User: One arginine catches my eye on this target, a charged side chain in the middle of a largely greasy patch. What are we looking at?

Expert: The target is a bacterial methylated-DNA--protein-cysteine methyltransferase, a repair enzyme that moves alkyl groups from damaged DNA onto one of its own cysteines. The binder is a small helical protein.

Target sequence: MNFFTVKVLKIVSKIPVGQVRTYKWVASEAGNPRAARAVGQIMKNNPYPLIIPCHRVVRSNKEIGGYAFGKNYKKLLLELERNVKCLLSRK

Starting binder sequence: HFSEEERREAYIAFYAIALRRFIEKNRNSKDAEEKLEKFSKALKKVLKKAMKEDMTPDEMLKELDSLLQ

Here is the predicted structure of the unmutated complex.
Amino acid sequence: MNFFTVKVLKIVSKIPVGQVRTYKWVASEAGNPRAARAVGQIMKNNPYPLIIPCHRVVRSNKEIGGYAFGKNYKKLLLELERNVKCLLSRK
Amino acid sequence: HFSEEERREAYIAFYAIALRRFIEKNRNSKDAEEKLEKFSKALKKVLKKAMKEDMTPDEMLKELDSLLQ
């Protein structure tokens, strides 16, 4: 596993529940702002689903992205996580 | 043996149900942040076990409940 892949996985692992980041943002944080497609491939091949929360990485516009592996599930998980975040923000 | 797709579907079903239960149990809780931390640690333990074994969502939920005792 190369250094860029390790950096991407570490960055994604830190995205808090109820938040999302774009593929472009992750690529930039990992040191290669032009590598958003490579980030997408890394997320597709994520060996630790949910432990490394690749569902929190989305396309820059309205697109959720990543429909190849559970299109409705990605939307559902993000909705549920937003509700968890709302619990933390109450009061 | 589960295929990769079957395993992914099981993880997602487990996680979605676990999140719904957490939301319902903590809807009016004052200590939700502390409970989320414990919940997150237990989730990771269940998922790590499920990576080594073929577990159904129901088996993963039972394991989660045991850890959250």
């Amino acid at each position: 596993m190369n250094f860029f892949t390790v950096k991407v996985l570490k960055i994604v692992s830190k995205i808090p529940v109820g938040q999302v980041r774009t593929y472009k943002w992750v690529a930039s944080e990992a040191g290669n702002p032009r590598a958003a497609r490579a980030v997408g491939q890394i997320m597709k091949n994520n060996p630790y689903p949910l432990i490394i929360p690749c569902h929190r990485v989305v396309r820059s516009n309205k697109e959720i992205g990543g429909y190849a592996f559970g299109k409705n599930y990605k939307k559902l998980l993000l909705e549920l996580e937003r509700n968890v975040k709302c619990l933390l923000s109450r009061k | 043996h589960f295929s990769e797709e079957e395993r992914r579907e099981a993880y997602i079903a487990f996680y979605a149900i676990a999140l719904r239960r957490f939301i319902e149990k903590n809807r009016n809780s004052k200590d939700a942040e502390e409970k989320l931390e414990k919940f997150s640690k237990a989730l990771k333990k269940v998922l790590k076990k499920a990576m080594k074994e073929d577990m159904t969502p129901d088996e993963m939920l039972k394991e989660l409940d045991s850890l959250l005792q």

The arginine is the target's Arg56. Near it are the target's Glu81 and a run of hydrophobic residues: Leu50, Phe69, Tyr73, Leu77, Leu80 and Val84. In the starting model, the binder lays its first two helices here, and its Tyr15 hydrogen-bonds to both Arg56 and Glu81. Structures and outcomes alike are computed, not measured: each effect comes from comparing how a structure prediction model rates the interfaces.

User: Start with helix 1 of the binder. Describe the change in predicted affinity resulting from Leu19Tyr.

Expert: Predicted affinity rises, so Tyr19 joins the template. Leu19 rests on the target's Leu80; Tyr19 covers Leu80, Val17 and Val84. A few neighboring contacts shift, some gained and some lost. The likely reason is size: a broad aromatic ring covers more of this greasy surface.

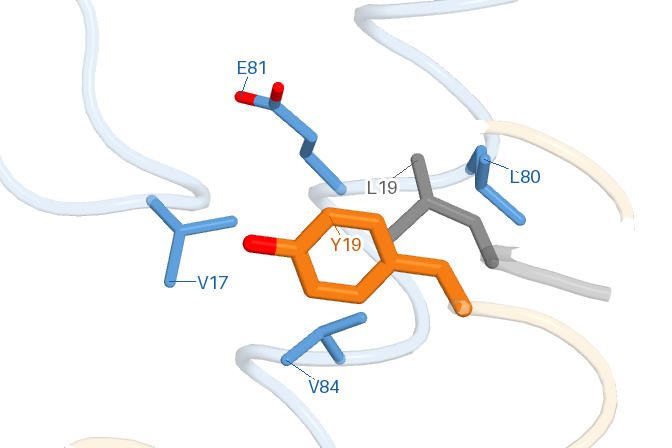
Leu19Tyr on the binder, old side chain gray and new one orange, beside the target's Val17, Leu80, Glu81 and Val84 in blue. These views use one predicted model apiece and draw its polar contacts as dashes; some don't hold up in repeat predictions, and the text doesn't count them.

User: Now helix 2. Real talk, is the double replacement Lys44Ser plus Lys48Met bad news for binding?

Expert: Yes, predicted binding suffers, and the template stays as it was. Met48 still sits against the target's Ile51, as Lys48 does. Lys44 only grazes the target's Ser13 and Ile51, and Ser44 keeps just the faint touch on Ile51. Serine's shorter reach may contribute, but the two changes came together and can't be separated.

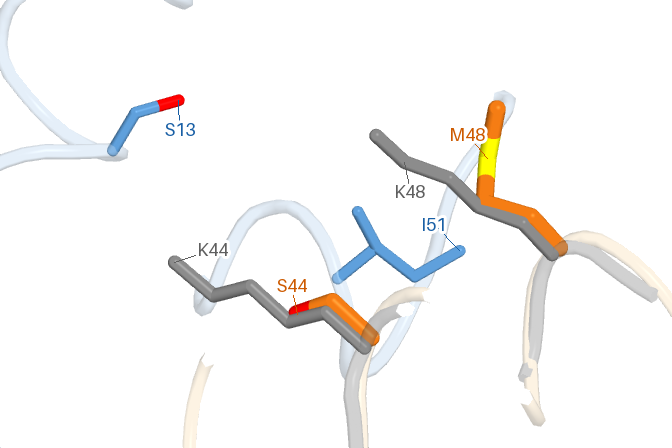
Lys44Ser and Lys48Met on the binder, near the target's Ser13 and Ile51.

User: Should I expect Glu33Asp, also in helix 2, to boost binding?

Expert: No, expect a decline, according to the prediction; the template keeps Glu33. That is surprising from the contacts alone. Glu33 has only a marginal touch on the target's Leu88, while Asp33 forms a salt bridge with the target's Lys91. The contacts don't explain the loss, which is a useful warning that a new charge pair doesn't guarantee a better interface.

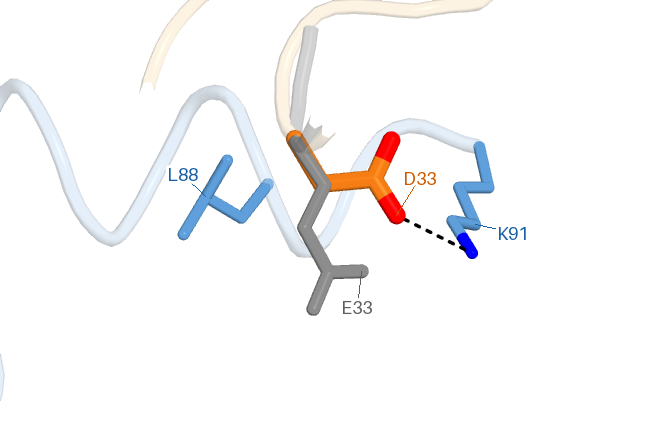
Glu33Asp on the binder, near the target's Leu88 and Lys91.

User: Assuming the Arg20His plus Leu47Pro mutant were built, would it beat the template at binding the target?

Expert: Probably not; it is predicted to fall far short, and neither replacement is kept. In the template, Leu47 on helix 2 nestles against the target's Leu50 and Ile51, whereas Arg20 on helix 1 makes only slight contact with Leu80. The mutant has no reliable modelled pose, so its new contacts can't be read. Proline tends to disrupt helices, which makes Leu47Pro a plausible culprit, though the pair was never split.

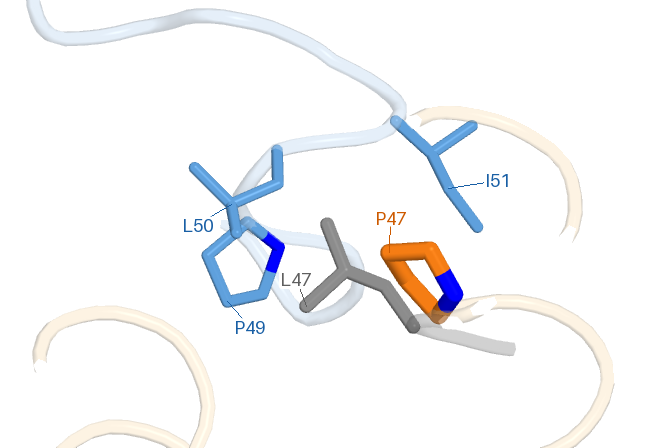
Leu47Pro on the binder, near the target's Pro49, Leu50 and Ile51.

User: Is binding gained or reduced with Tyr11Arg plus Tyr19Leu, the second of which restores the original leucine?

Expert: Reduced, and by a large margin in the prediction; the template keeps both tyrosines. The binder also settles into a different pose. There, the Arg11 side chain hydrogen-bonds to the backbone of the target's Leu87 and Arg90, but Leu19 barely meets Leu77, Leu80 and Glu81. Tyr19 had covered Val17, Leu80 and Val84. Losing that aromatic surface probably hurts, but the shares of the two replacements are unknown.

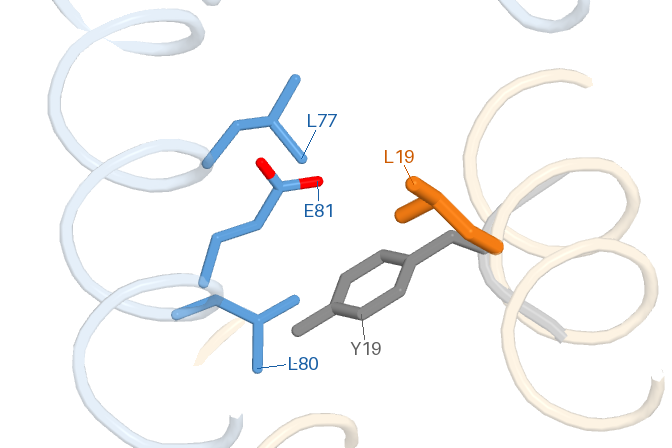
Tyr19Leu on the binder, with the old binder laid onto the new pose, near the target's Leu77, Leu80 and Glu81.

User: Describe the change in predicted affinity resulting from Ile12Val in helix 1.

Expert: Predicted affinity falls, so Ile12 stays. It touches the target's Leu50, Phe69, Tyr73 and Leu77; Val12 holds on to Phe69 and Tyr73 only. Valine is one carbon smaller, and the likely cost is that lost hydrophobic reach. The binder's Arg8 does pick up Tyr73, without making up the difference.

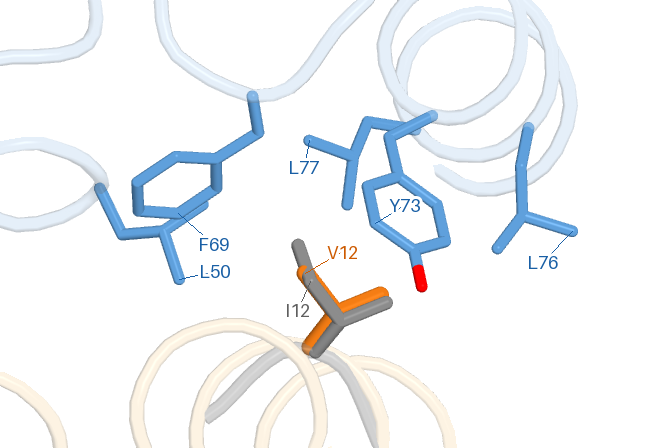
Ile12Val on the binder, near the target's Leu50, Phe69, Tyr73, Leu76 and Leu77.

User: Real talk, is Leu36Trp in helix 2 bad news for binding?

Expert: Yes, predicted binding suffers badly, and Leu36 remains in the template. Trp36 meets the same target residues as leucine did: Val17, Val84 and Leu88. Elsewhere, though, the binder's Tyr15 loses its hydrogen bond to Arg56. My inference is that tryptophan is too bulky here and disturbs the fit around it.

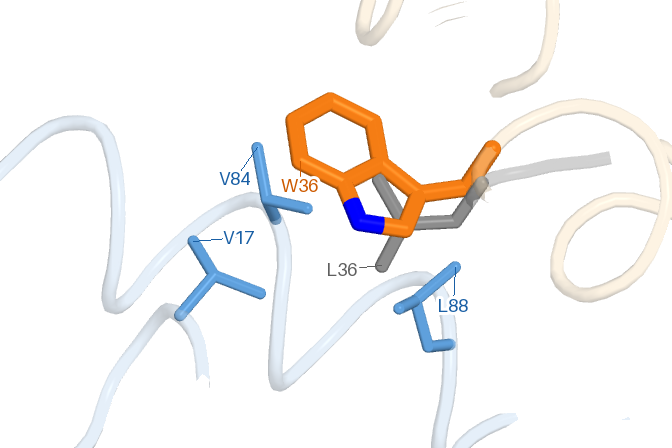
Leu36Trp on the binder, near the target's Val17, Val84 and Leu88.

User: That brings us to the tyrosine you mentioned first. Should I expect Tyr15Leu to boost binding?

Expert: No, expect a steep decline, says the prediction; Tyr15 is kept. Its ring lies on the target's Leu50 and Leu77, while it also hydrogen-bonds to Arg56 and Glu81. The model can't place the Leu15 mutant with confidence. Leucine is greasy but can't form side-chain hydrogen bonds, so the polar target pair probably goes unsatisfied.

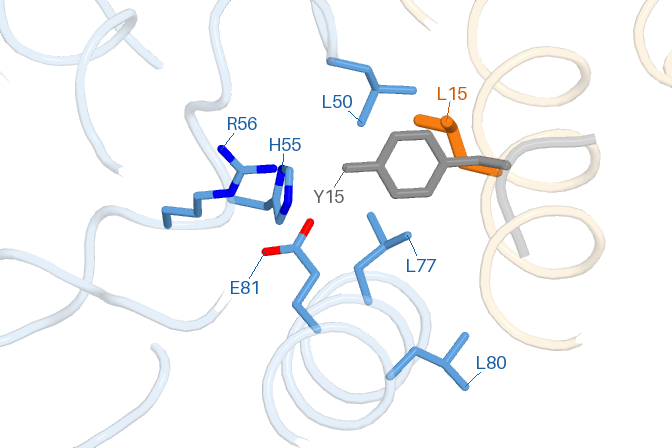
Tyr15Leu on the binder, near the target's Leu50, His55, Arg56, Leu77, Leu80 and Glu81.

User: Assuming the mutant with Glu9Met and Tyr11Leu, both in helix 1, were built, would it beat the template?

Expert: Most likely, yes, as far as the prediction goes, and both replacements are carried forward. The contacts don't show why. Position 9 only brushes the target's Tyr73 before and after, and position 11 does the same with Leu50. The binder's Ile12 and Met51 even lose contacts, with Leu50 and Tyr48 respectively. Two more hydrophobic side chains may suit a greasy site, but the credit belongs to the pair.

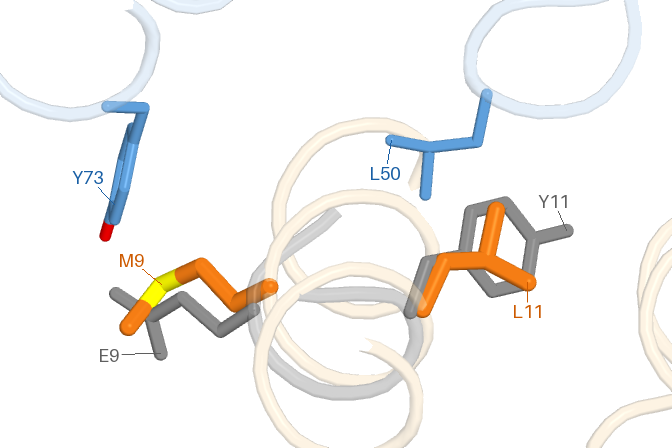
Glu9Met and Tyr11Leu on the binder, near the target's Leu50 and Tyr73.

User: Is binding gained or reduced with Tyr19Ile?

Expert: Reduced, heavily, in the prediction, so the template holds on to Tyr19. Tyrosine spans the target's Val17, Leu80 and Val84, while Ile19 reaches Leu80 alone. Isoleucine is hydrophobic too, so the shortfall probably lies in its smaller size and missing ring.

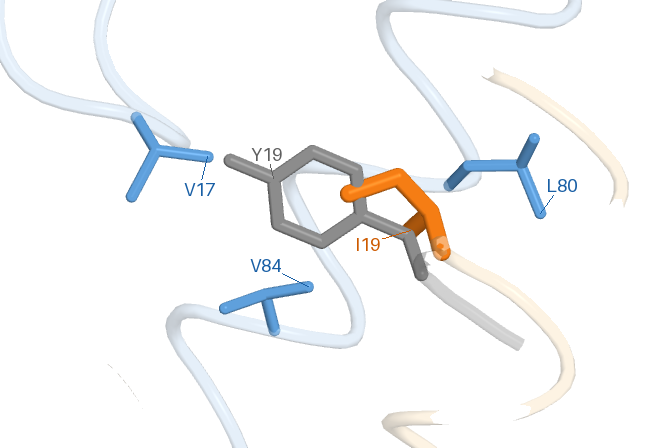
Tyr19Ile on the binder, near the target's Val17, Leu80 and Val84.

User: Describe the change in predicted affinity resulting from Arg27Pro, in the loop after helix 1.

Expert: Predicted affinity falls sharply, and Arg27 stays. In the template it touches the target's Leu87 and Arg90 only lightly, though in the starting model its backbone hydrogen-bonds to Arg90. The Pro27 mutant has no trustworthy pose. Proline's rigid ring restricts the backbone, which may spoil the turn between the helices.

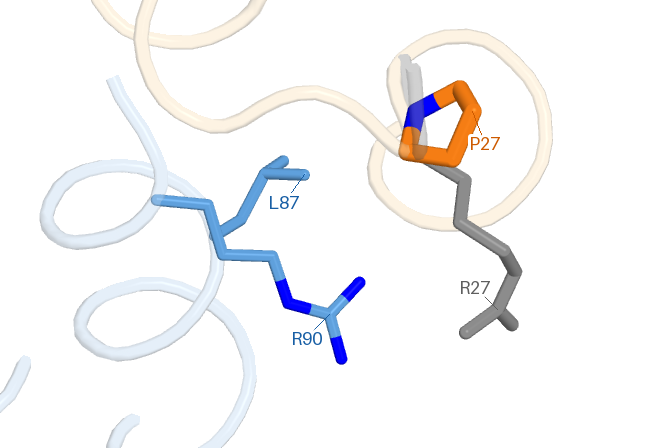
Arg27Pro on the binder, with the variant laid onto the earlier design's pose, near the target's Leu87 and Arg90.

User: Real talk, is Arg8Phe, near the start of helix 1, bad news for binding?

Expert: No, good news: predicted binding rises, and Phe8 enters the template. Arg8 lies against the target's Phe69 alone. Phe8 meets Pro49, Tyr67, Ala68, Phe69 and Tyr73, and the binder's Glu5 now reaches Phe69 as well. An uncharged aromatic ring plausibly suits this aromatic-rich pocket better than a charged chain.

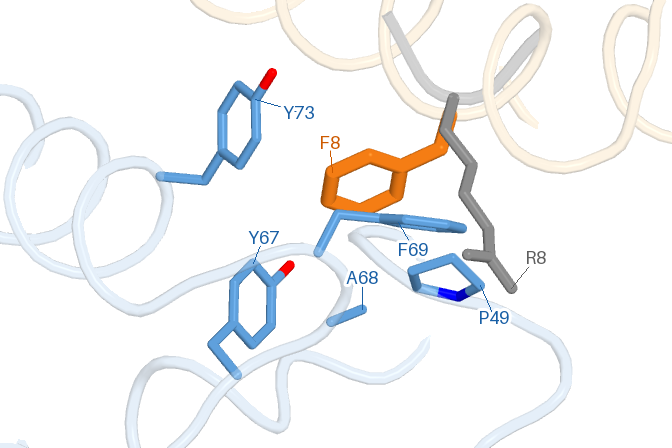
Arg8Phe on the binder, near the target's Pro49, Tyr67, Ala68, Phe69 and Tyr73.

User: With Phe8 in place, should I expect Ile12Val to boost binding?

Expert: No, expect no real change, by the prediction; the template keeps Ile12. Val12 retains the target's Tyr73 but gives up Leu50 and Leu77, so the contacts alone would suggest a loss. The same replacement was predicted to hurt earlier. Perhaps the added hydrophobic cover from Phe8 makes the smaller side chain easier to tolerate.

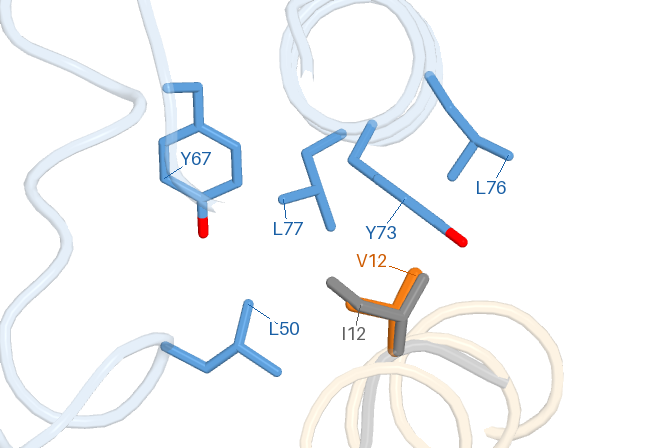
Ile12Val on the binder carrying Phe8, near the target's Leu50, Tyr67, Tyr73, Leu76 and Leu77.

User: Assuming the Lys44Arg mutant were built, would it beat the template?

Expert: Probably not; the prediction puts them about even, and Lys44 stays. Either side chain merely skims the target's Ile51. Both are long and positively charged, so a near-tie makes sense.

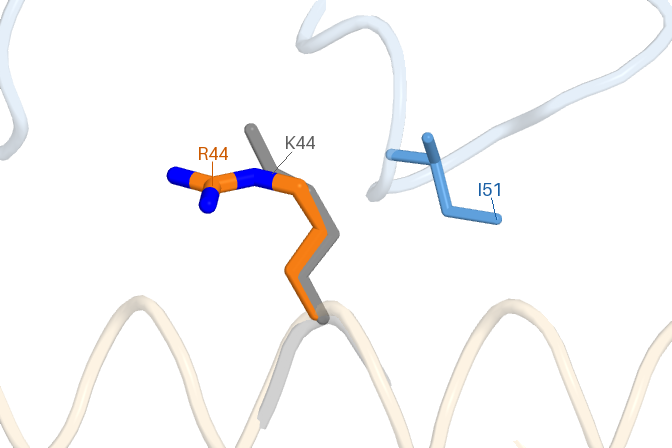
Lys44Arg on the binder, near the target's Ile51.

User: Is binding gained or reduced with Tyr19Phe, which removes only the hydroxyl?

Expert: Reduced, in the prediction, so Tyr19 remains. Phe19 still covers the target's Leu80 and Val84, which suggests that the hydroxyl's polarity is worth something here, though no hydrogen bond from it is seen. Nearby, the binder's Glu5 loses Phe69 and Phe8 loses Ala68, while Met9 gains Tyr73.

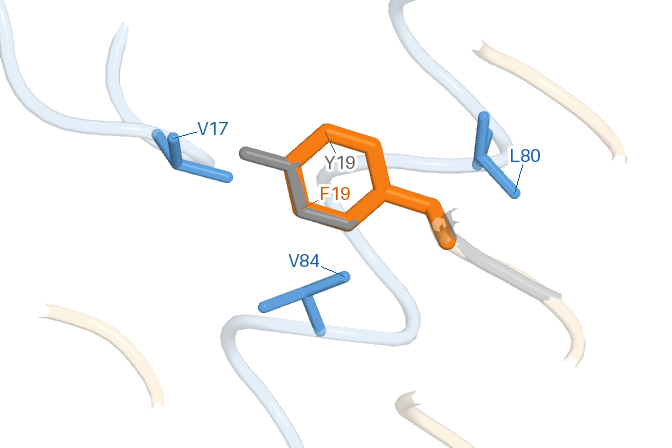
Tyr19Phe on the binder, near the target's Val17, Leu80 and Val84.

User: Describe the change in predicted affinity resulting from Tyr15His plus Asn26Val, both in helix 1.

Expert: Predicted affinity falls sharply, and neither is adopted. Tyr15 rests on the target's Leu50, Leu77 and Leu80 and hydrogen-bonds to Arg56 and Glu81; Asn26 hardly meets Leu87. No dependable pose emerges for the mutant. Histidine is polar but smaller than tyrosine, so it may not fill the same space, although Asn26Val could share the blame.

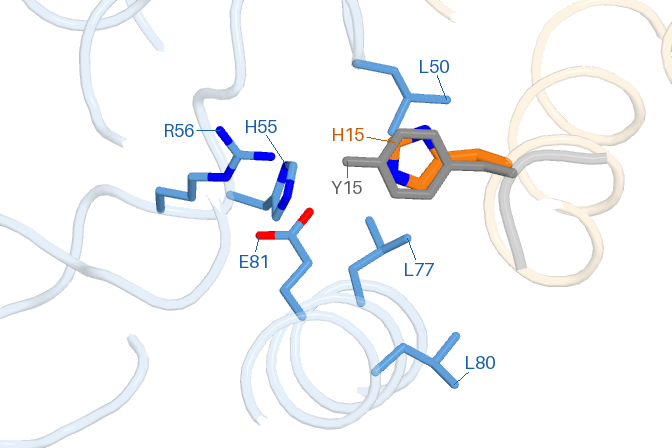
Tyr15His on the binder, near the target's Leu50, His55, Arg56, Leu77, Leu80 and Glu81.

User: So which design finishes on top?

Expert: The one carrying Arg8Phe, Glu9Met, Tyr11Leu and Leu19Tyr. It is predicted to bind far better than the starting design, with a confidently modelled interface, though whether it really binds is unknown.

Final binder sequence: HFSEEERFMALIAFYAIAYRRFIEKNRNSKDAEEKLEKFSKALKKVLKKAMKEDMTPDEMLKELDSLLQ

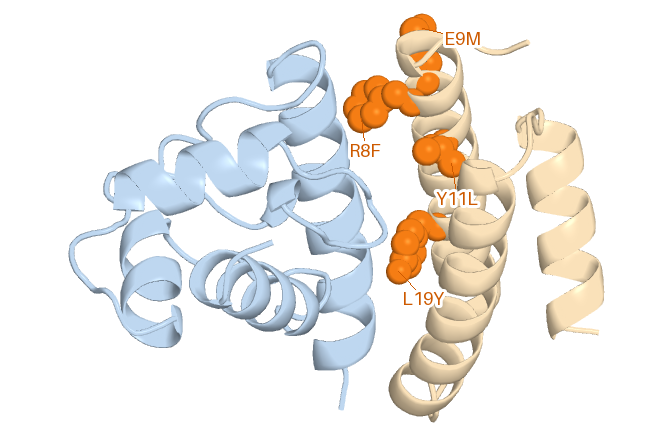
The whole final complex, target pale blue and binder pale orange, with the side chains that differ from the start as orange spheres.

User: What does this target want from a binder, then?

Expert: The predictions favor a mostly hydrophobic helix face with polar groups in a few chosen places. Position 15 wants tyrosine, whose ring meets the target's leucines while it hydrogen-bonds to Arg56 and Glu81; leucine fails there, and histidine did too, though alongside another change. Position 19 also wants tyrosine, over the target's Leu80 and Val84: phenylalanine is worse, isoleucine much worse, and the original leucine was weaker.

Position 8 favors phenylalanine over arginine, against the target's Phe69 and Tyr73. Position 12 takes isoleucine, with valine tolerated only once Phe8 is present. On helix 2, position 36 suits leucine, not bulky tryptophan, and Leu47 covers the target's Leu50 and Ile51. Met9 and Leu11 help as a pair, for reasons the contacts leave open.

At the edge, lysine and arginine are interchangeable at position 44, and glutamate beats aspartate at 33 despite the latter's salt bridge. Avoid proline at 27, and be wary of it at 47, where it was tried only alongside Arg20His. Above all, judge a replacement by the whole interface, not by one new contact.